# Nanobody design against a bacterial DUF968 domain-containing protein

Target, a bacterial DUF968 domain-containing protein (possibly one domain of it): MTKAEREHLSRVVALGCIVCRQLGHGETPAELHHVRSGRGIAQRADNFSVIPLCHQHHRNGGHGVAIHAGRQTWEQIFGAELELLQTNLELGGSA

Starting nanobody binder, numbered sequentially along the chain: QVQLQESGGGLVQAGGSLRLSCAASGNTSSINTMGWYRQAPGKEREFVAAIFRSGYPHYADSVKGRFTISRDNAKNTVYLQMNSLKPEDTAVYYCASNGQKYWGQGTQVTVSS

Co-folded model of the target and the binder:
Amino acid sequence: MTKAEREHLSRVVALGCIVCRQLGHGETPAELHHVRSGRGIAQRADNFSVIPLCHQHHRNGGHGVAIHAGRQTWEQIFGAELELLQTNLELGGSA
Amino acid sequence: QVQLQESGGGLVQAGGSLRLSCAASGNTSSINTMGWYRQAPGKEREFVAAIFRSGYPHYADSVKGRFTISRDNAKNTVYLQMNSLKPEDTAVYYCASNGQKYWGQGTQVTVSS
Repeated sequence: MTKAEREHLSRVVALGCIVCRQLGHGETPAELHHVRSGRGIAQRADNFSVIPLCHQHHRNGGHGVAIHAGRQTWEQIFGAELELLQTNLELGGSA
Repeated sequence: QVQLQESGGGLVQAGGSLRLSCAASGNTSSINTMGWYRQAPGKEREFVAAIFRSGYPHYADSVKGRFTISRDNAKNTVYLQMNSLKPEDTAVYYCASNGQKYWGQGTQVTVSS
């Protein structure tokens, strides 16, 4: 992993969960979720295409709460992965 | 960039109702969430309600059952219907988008006893 990738991942994590921030809960400790939308089964995850999700919204919150418990339903509620990737870049970056 | 304009604030008696609006302009395709925050004199700004583009809403406990947030995606506008207003609801109400990235100028809501 390159220095640029490590610095990017650190900045993304520091923002906290994108879903919790948008719900007004402030900064919730986040894990990295690699975006899978627009990728084939054989395509490798891109370390610049990551969104920050708390444990509940990433893996443990169940159907309709955790993205790993059902991405389609999760995206219908909270927004598409690619939309949230763009939203997170806007929230974390200077203009 | 996104610009947000609030309207609908005013003076109302306790028990009354008001409807706030917030229109977004500019790069509105980037907006996923819109919501409302409020700040009373001498207090910190607090979350009121937010709604995702999907229509999924979330409310602060203090307003649940009294306030309803909705949005019209075609007009890029979010609404806050405030019912059963109390004097403690008196504040400047700010529209915000994308988890507080963009803010409106605020609209005063005053609830008299």

All structures and binding outcomes here are computed predictions, untested by experiment.

Trial 1. The binder's lysine 101 goes to arginine in CDR3. The starting design has no reliable pose, so its contacts are unknown. Predicted binding is essentially unchanged. The variant also lacks a dependable placement, and the starting design remains the current lead.

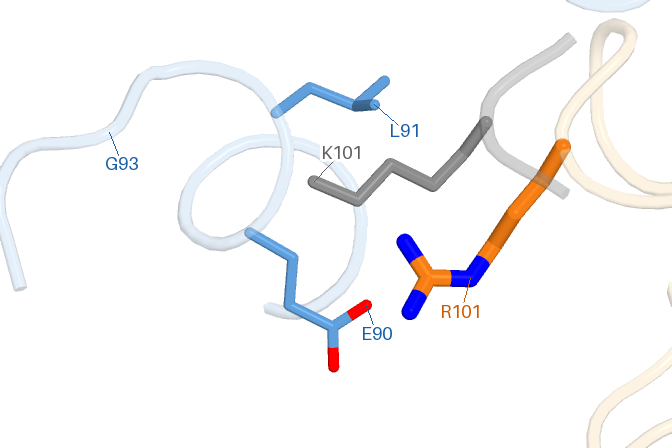
Lysine 101 to arginine near target Glu90, Leu91 and Gly93, with the old side chain gray, the new one orange and target residues blue. Here and below, any dashes link polar atoms that lie close in one sampled model; only those that persist from model to model count as bonds in the text.

Trial 2. Three binder mutations come together: asparagine 32 to serine (CDR1), serine 54 to tyrosine (CDR2) and asparagine 98 to tyrosine (CDR3). None of the old residues has known contacts. Predicted binding is weaker. With neither design reliably placed, contacts cannot explain why, and the set is dropped.

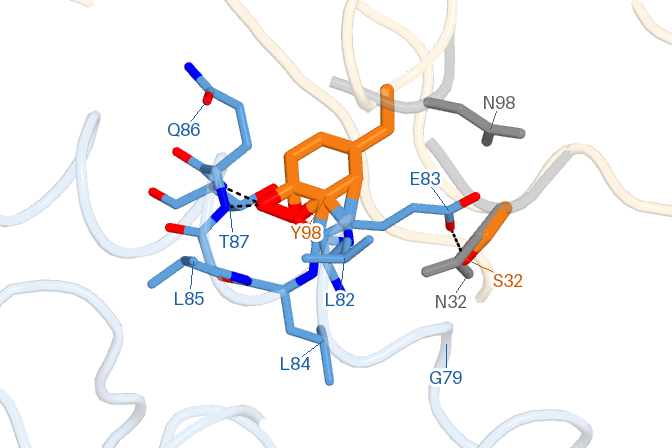
Asparagine 98 to tyrosine and asparagine 32 to serine near target Gly79 and Leu82 through Thr87, with the old binder overlaid on the new pose.

Trial 3. Serine 30 to asparagine and threonine 33 to serine, both in CDR1, join lysine 101 to arginine, again with no known prior contacts. Predicted binding is stronger, and this becomes the current lead. A pose emerges: Asn30 rests against and hydrogen-bonds to target Glu90, and Ser33 does the same with target Gln22. Arg101 bonds to the target's Glu90 backbone and lies against its Ser94. Since arginine alone made no difference, at least one CDR1 mutation seems necessary, perhaps by fitting a polar group to these partners.

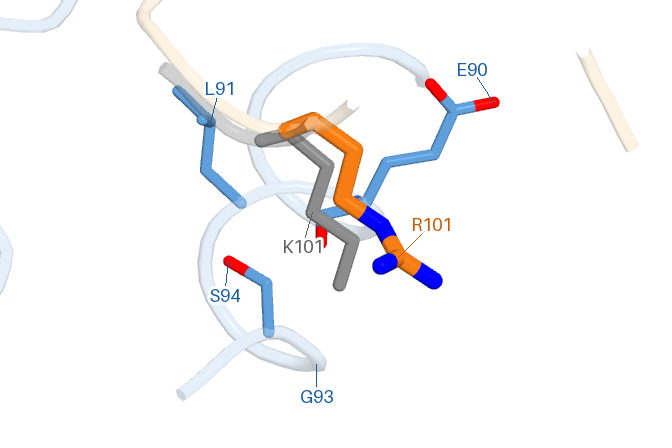
Lysine 101 to arginine beside target Glu90, Leu91, Gly93 and Ser94.

Trial 4. The mutations are tyrosine 56 to isoleucine (CDR2), asparagine 98 to lysine and arginine 101 to glutamine. Tyr56 lies against target Ile77 and Phe78. Asn98 touches target Thr87 and hydrogen-bonds to Glu90, while Arg101 has its new contacts with target Glu90 and Ser94. Predicted binding is much weaker, and the pose becomes unreliable. Losing an aromatic ring or disturbing the bonds to Glu90 could each be responsible. None is kept.

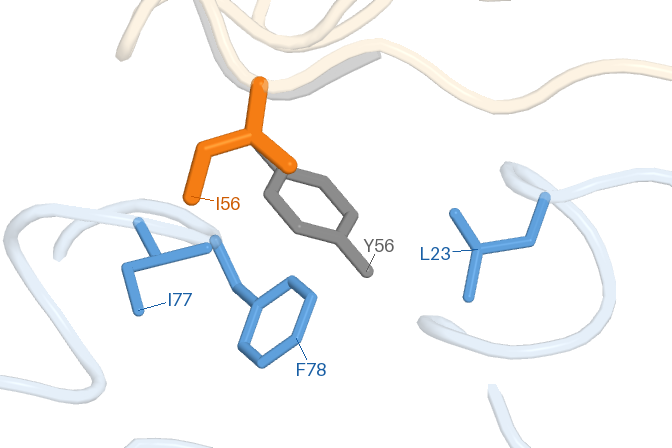
Tyrosine 56 to isoleucine near target Leu23, Ile77 and Phe78, with the variant overlaid on the earlier pose.

Trial 5. Serine 33 to tyrosine is paired with glycine 99 to glutamate in CDR3. Ser33 bonds to target Gln22, and Gly99 grazes target Arg21, Gln22 and Leu91. The pair gives far weaker predicted binding and is discarded. No credible pose remains, possibly because one or both of these small residues sit where a large side chain cannot fit.

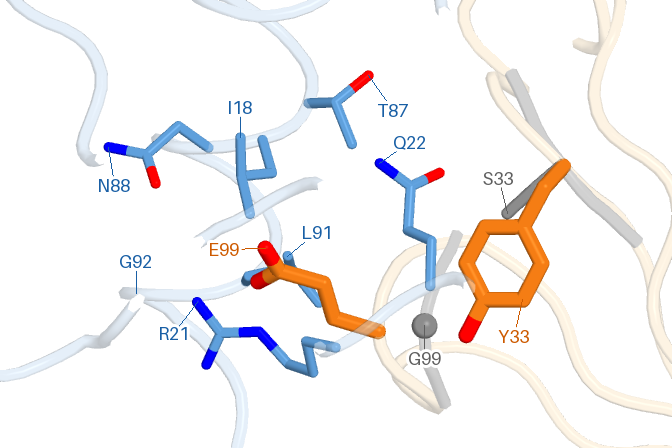
Serine 33 to tyrosine and glycine 99 to glutamate near target Arg21, Gln22 and Leu91, overlaid on the earlier pose.

Trial 6. This trial takes asparagine 32 to arginine, phenylalanine 52 to threonine (CDR2) and asparagine 98 to serine. Asn32 hydrogen-bonds to target Gln22 and the Phe78 backbone. Phe52 nestles against target Gln22, Leu23 and Phe78, and Asn98 meets target Thr87 and Glu90. Predicted binding is far weaker, with no trustworthy placement, so the current lead stands. Threonine probably cannot cover the ring's hydrophobic patch, though either asparagine's loss may matter as much.

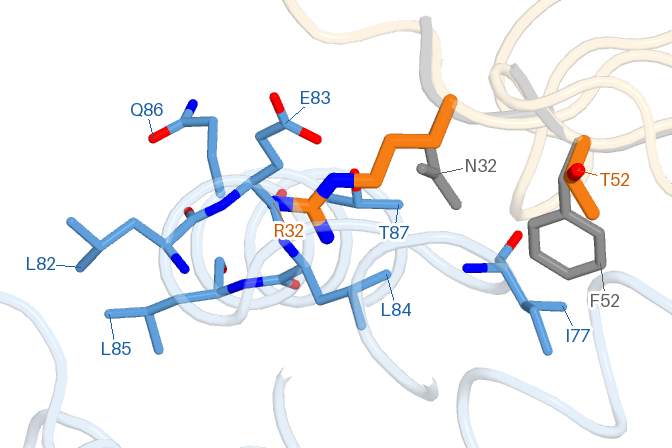
Asparagine 32 to arginine and phenylalanine 52 to threonine near target Ile77 and Leu82 through Thr87, overlaid on the earlier pose.

Trial 7. Asparagine 30 to proline, phenylalanine 52 to lysine and glycine 99 to asparagine are tested together. Asn30 bonds to target Glu90, Phe52 covers target Gln22, Leu23 and Phe78, and Gly99 makes only glancing contact. Much weaker predicted binding rules out the set. The pose is lost, perhaps because proline cannot donate a hydrogen bond, lysine brings charge to a greasy patch, or asparagine crowds position 99.

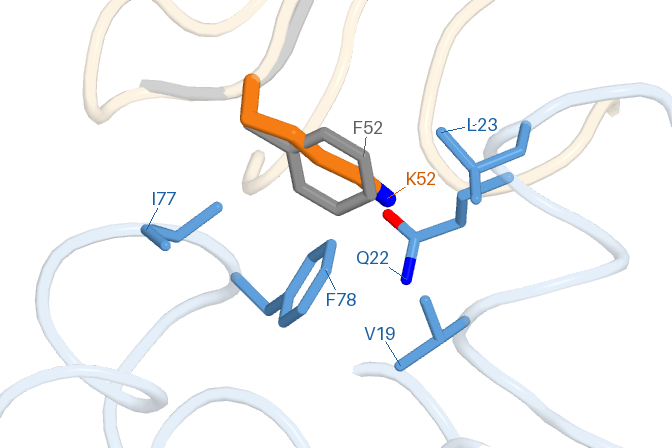
Phenylalanine 52 to lysine near target Gln22, Leu23, Ile77 and Phe78, overlaid on the earlier pose.

Trial 8. In CDR2, alanine 50 goes to valine and histidine 58 to tyrosine. Ala50 just brushes target Gln22, and His58 rests on target Leu23 and His25. The pair makes predicted binding stronger and enters the current lead. Val50 now meets target Leu23, and Tyr58 spans target Leu23, Ile77 and Phe78. Elsewhere, Asn98 reaches target Leu91 and the binder's Tyr102 bonds to target Glu90. Asn30 loses its bond to that glutamate, and Ser33 keeps its bond to target Gln22 but no longer packs there. Fuller hydrophobic coverage is the likely benefit, though neither mutation can be credited alone.

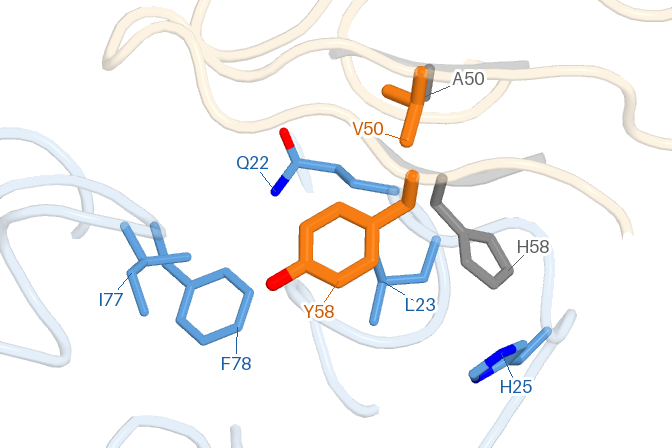
Histidine 58 to tyrosine and alanine 50 to valine beside target Gln22, Leu23, His25, Ile77 and Phe78.

Trial 9. Serine 33 goes to tryptophan and glycine 99 to arginine. Ser33 bonds to target Gln22, while Gly99 skims target Arg21 and Gln22. Predicted binding comes out much weaker, and both are dropped. The variant has no dependable pose. Crowding is again plausible, and the new arginine may also repel target Arg21.

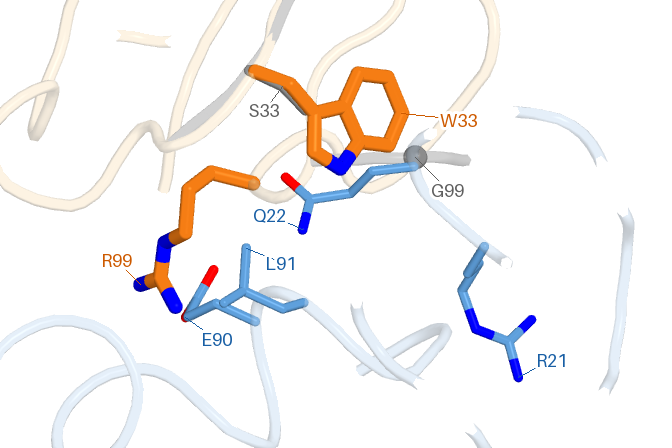
Serine 33 to tryptophan and glycine 99 to arginine near target Arg21, Gln22, Glu90 and Leu91, overlaid on the earlier pose.

Trial 10. The sole mutation is glutamine 100 to aspartate, at a CDR3 position with no consistent target contact. Predicted binding is stronger, making this the current lead. Asp100 forms a salt bridge with target Arg21. Asn98 shifts from target Leu91 to Thr87, and Arg101 picks up contact with target Leu91 and a bond to the Glu90 backbone. The charge pair probably anchors the loop and helps its neighbors settle.

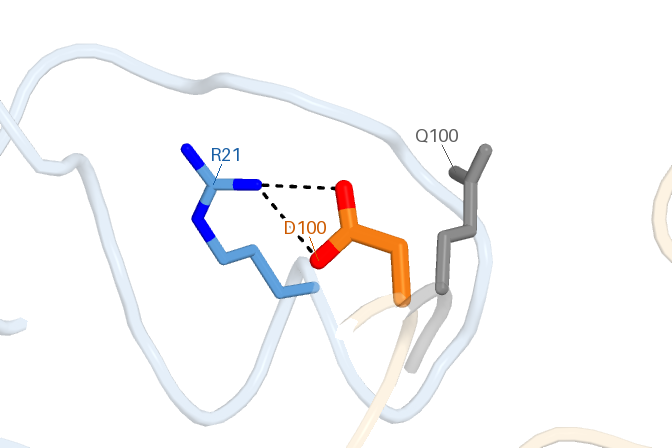
Glutamine 100 to aspartate beside target Arg21.

Trial 11. Asparagine 27 goes to aspartate in CDR1, where the old residue has no lasting target contact. Predicted binding stays about level, so the mutation is not adopted. Asp27 finds no partner either, which suggests that added charge needs a counterpart within reach to help.

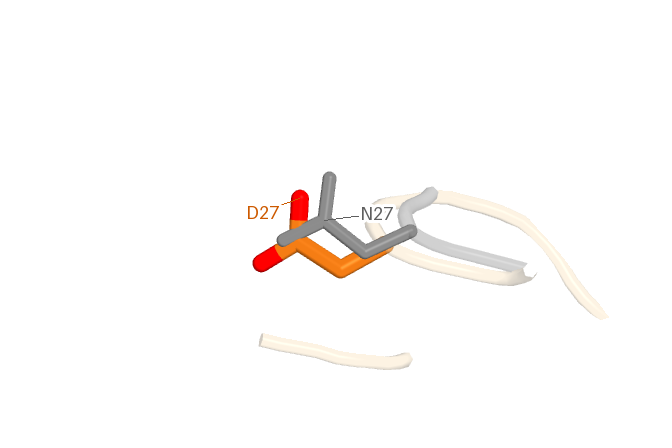
Asparagine 27 to aspartate, with no target residue close enough to draw.

Trial 12. Asparagine 30 to threonine accompanies serine 54 to isoleucine and arginine 101 to asparagine. In the current lead, Asn30 hydrogen-bonds to target Gln86 and Glu90. Ser54 bonds to the backbone of target Gln76 and Ile77 and touches the latter. Arg101 bonds to the target's Glu90 backbone and lies along Glu90 and Leu91. The result is far weaker predicted binding, and the set is rejected. Thr30 still touches target Glu90, Ile54 touches Gln76 and Ile77, and Asn101 touches Leu91, but all three positions lose their hydrogen bonds. Packing alone apparently cannot replace them.

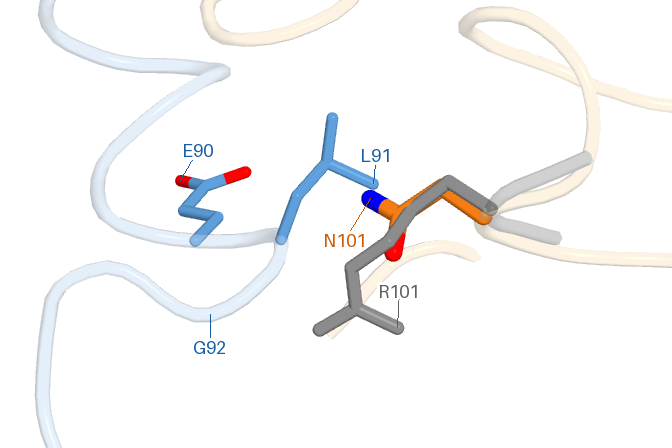
Arginine 101 to asparagine beside target Glu90, Leu91 and Gly92.

Trial 13. The mutations are asparagine 30 to aspartate, serine 54 to arginine and tyrosine 58 to aspartate. Asn30 and Ser54 have the bonds just described, and Tyr58 rests on target Leu23 and Phe78. Predicted binding is about the same, and the current lead stays. Asp30 puts negative charge near target Glu90, and Asp58 retains only target Leu23. Arg54 lies against target Gln76 and forms a salt bridge with Glu83, which may offset those apparent costs.

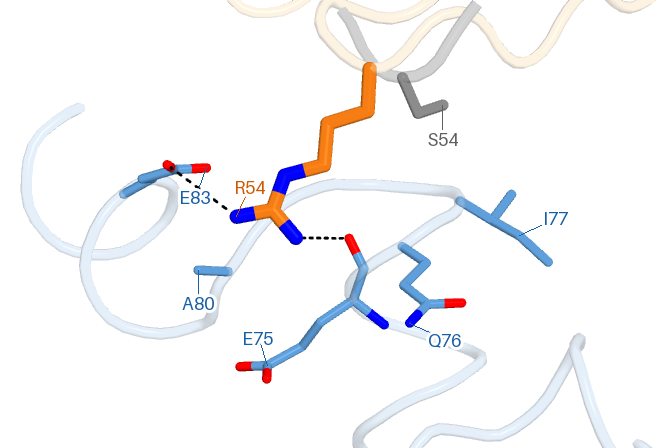
Serine 54 to arginine near target Gln76, Ile77 and Glu83.

Trial 14. Tyrosine 58 goes to leucine, replacing the ring that rests on target Leu23 and Phe78. Predicted binding is much weaker, so tyrosine stays. Leu58 hardly reaches either residue. The binder's Tyr37 gains contact with target Gly24, but Val50, Ser54 and Asn98 lose their packing against target Leu23, Ile77 and Thr87, respectively. The ring's reach may help seat the whole binder. Aspartate was tolerated here in trial 13, however, possibly thanks to its accompanying mutations.

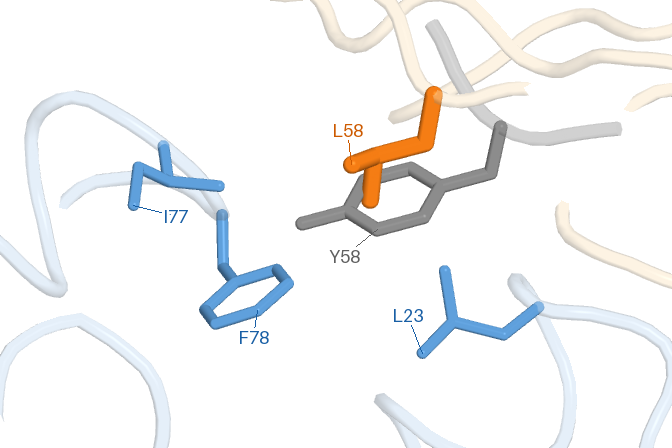
Tyrosine 58 to leucine beside target Leu23, Ile77 and Phe78.

Trial 15. Within CDR3, glycine 99 goes to tyrosine and tyrosine 102 to arginine. Gly99 lightly touches target Arg21 and Gln22, and Tyr102 hydrogen-bonds to target Glu90. With both changed, predicted binding is far weaker, and neither is retained. No reliable pose survives. Every replacement of Gly99 has coincided with this outcome, suggesting a need for its small size or flexibility, although it is never mutated alone in these trials.

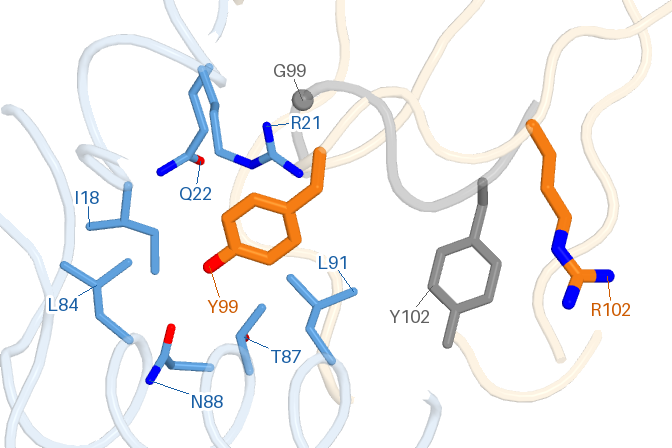
Glycine 99 to tyrosine and tyrosine 102 to arginine near target Arg21, Gln22, Thr87 and Leu91.

Trial 16. Asparagine 30 to glycine, serine 33 to glutamate and aspartate 100 to glycine are combined. The old residues bond to target Gln86 and Glu90, to Gln22, and to Arg21, respectively. Predicted binding turns much weaker, and the current lead is unchanged. The pose is no longer credible, plausibly because the glycines remove two polar anchors while glutamate overfills position 33.

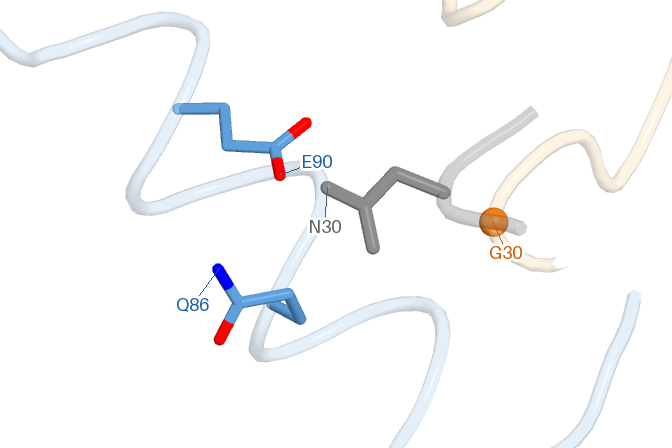
Asparagine 30 to glycine near target Gln86 and Glu90.

Trial 17. Serine 33 goes to asparagine, replacing a hydrogen-bond partner of target Gln22. This single mutation leaves predicted binding far weaker and is discarded. The pose becomes unreliable even though asparagine can also hydrogen-bond. Tight space is the likely cause, consistent with the tyrosine, tryptophan and glutamate variants and with the unplaced threonine-bearing start.

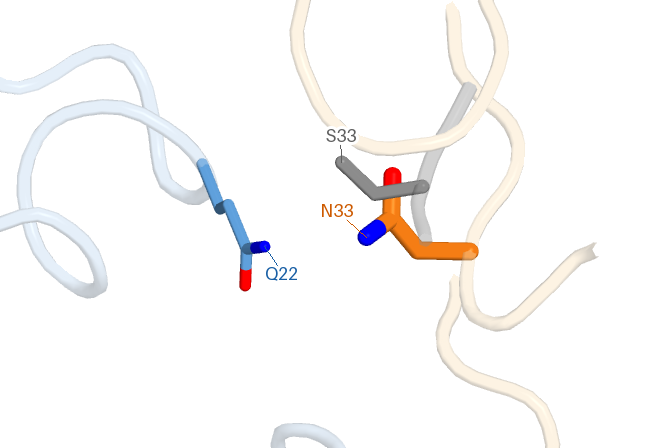
Serine 33 to asparagine beside target Gln22.

The best design is the one from trial 10, carrying Asn30, Ser33, Val50, Tyr58, Asp100 and Arg101. Its predicted binding is far stronger than the starting design's, and its modelled interface is moderately confident.

Final sequence: QVQLQESGGGLVQAGGSLRLSCAASGNTSNINSMGWYRQAPGKEREFVAVIFRSGYPYYADSVKGRFTISRDNAKNTVYLQMNSLKPEDTAVYYCASNGDRYWGQGTQVTVSS

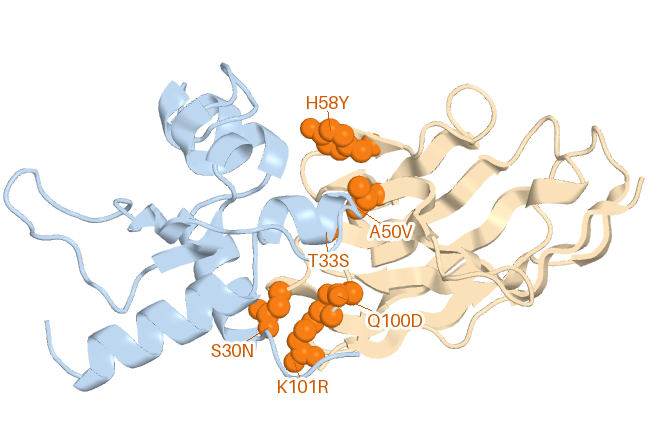
The whole final complex, with the target pale blue, the binder pale orange and side chains that differ from the start as orange spheres.

Against this target, the predictions favor aromatic and hydrophobic coverage of target Leu23, Ile77 and Phe78, supplied by the binder's framework Phe47 and CDR2 residues Val50, Phe52, Tyr56 and Tyr58. Around that patch they favor hydrogen-bond donors: Asn32 and Ser33 for target Gln22, Ser54 for the target's Gln76 and Ile77 backbone, and Asn30, Arg101 and Tyr102 for target Glu90. Binder Asn98 rests on target Thr87, and an acidic residue at binder position 100 pairs with target Arg21.

The best-isolated preferences are for aspartate at 100, serine over asparagine at 33, and tyrosine over leucine at 58. Evidence from combined mutations also argues against bulk at 33, replacing Gly99 or Phe52, and trading several hydrogen bonds for packing alone. Adding charge with no target partner nearby brings no predicted gain.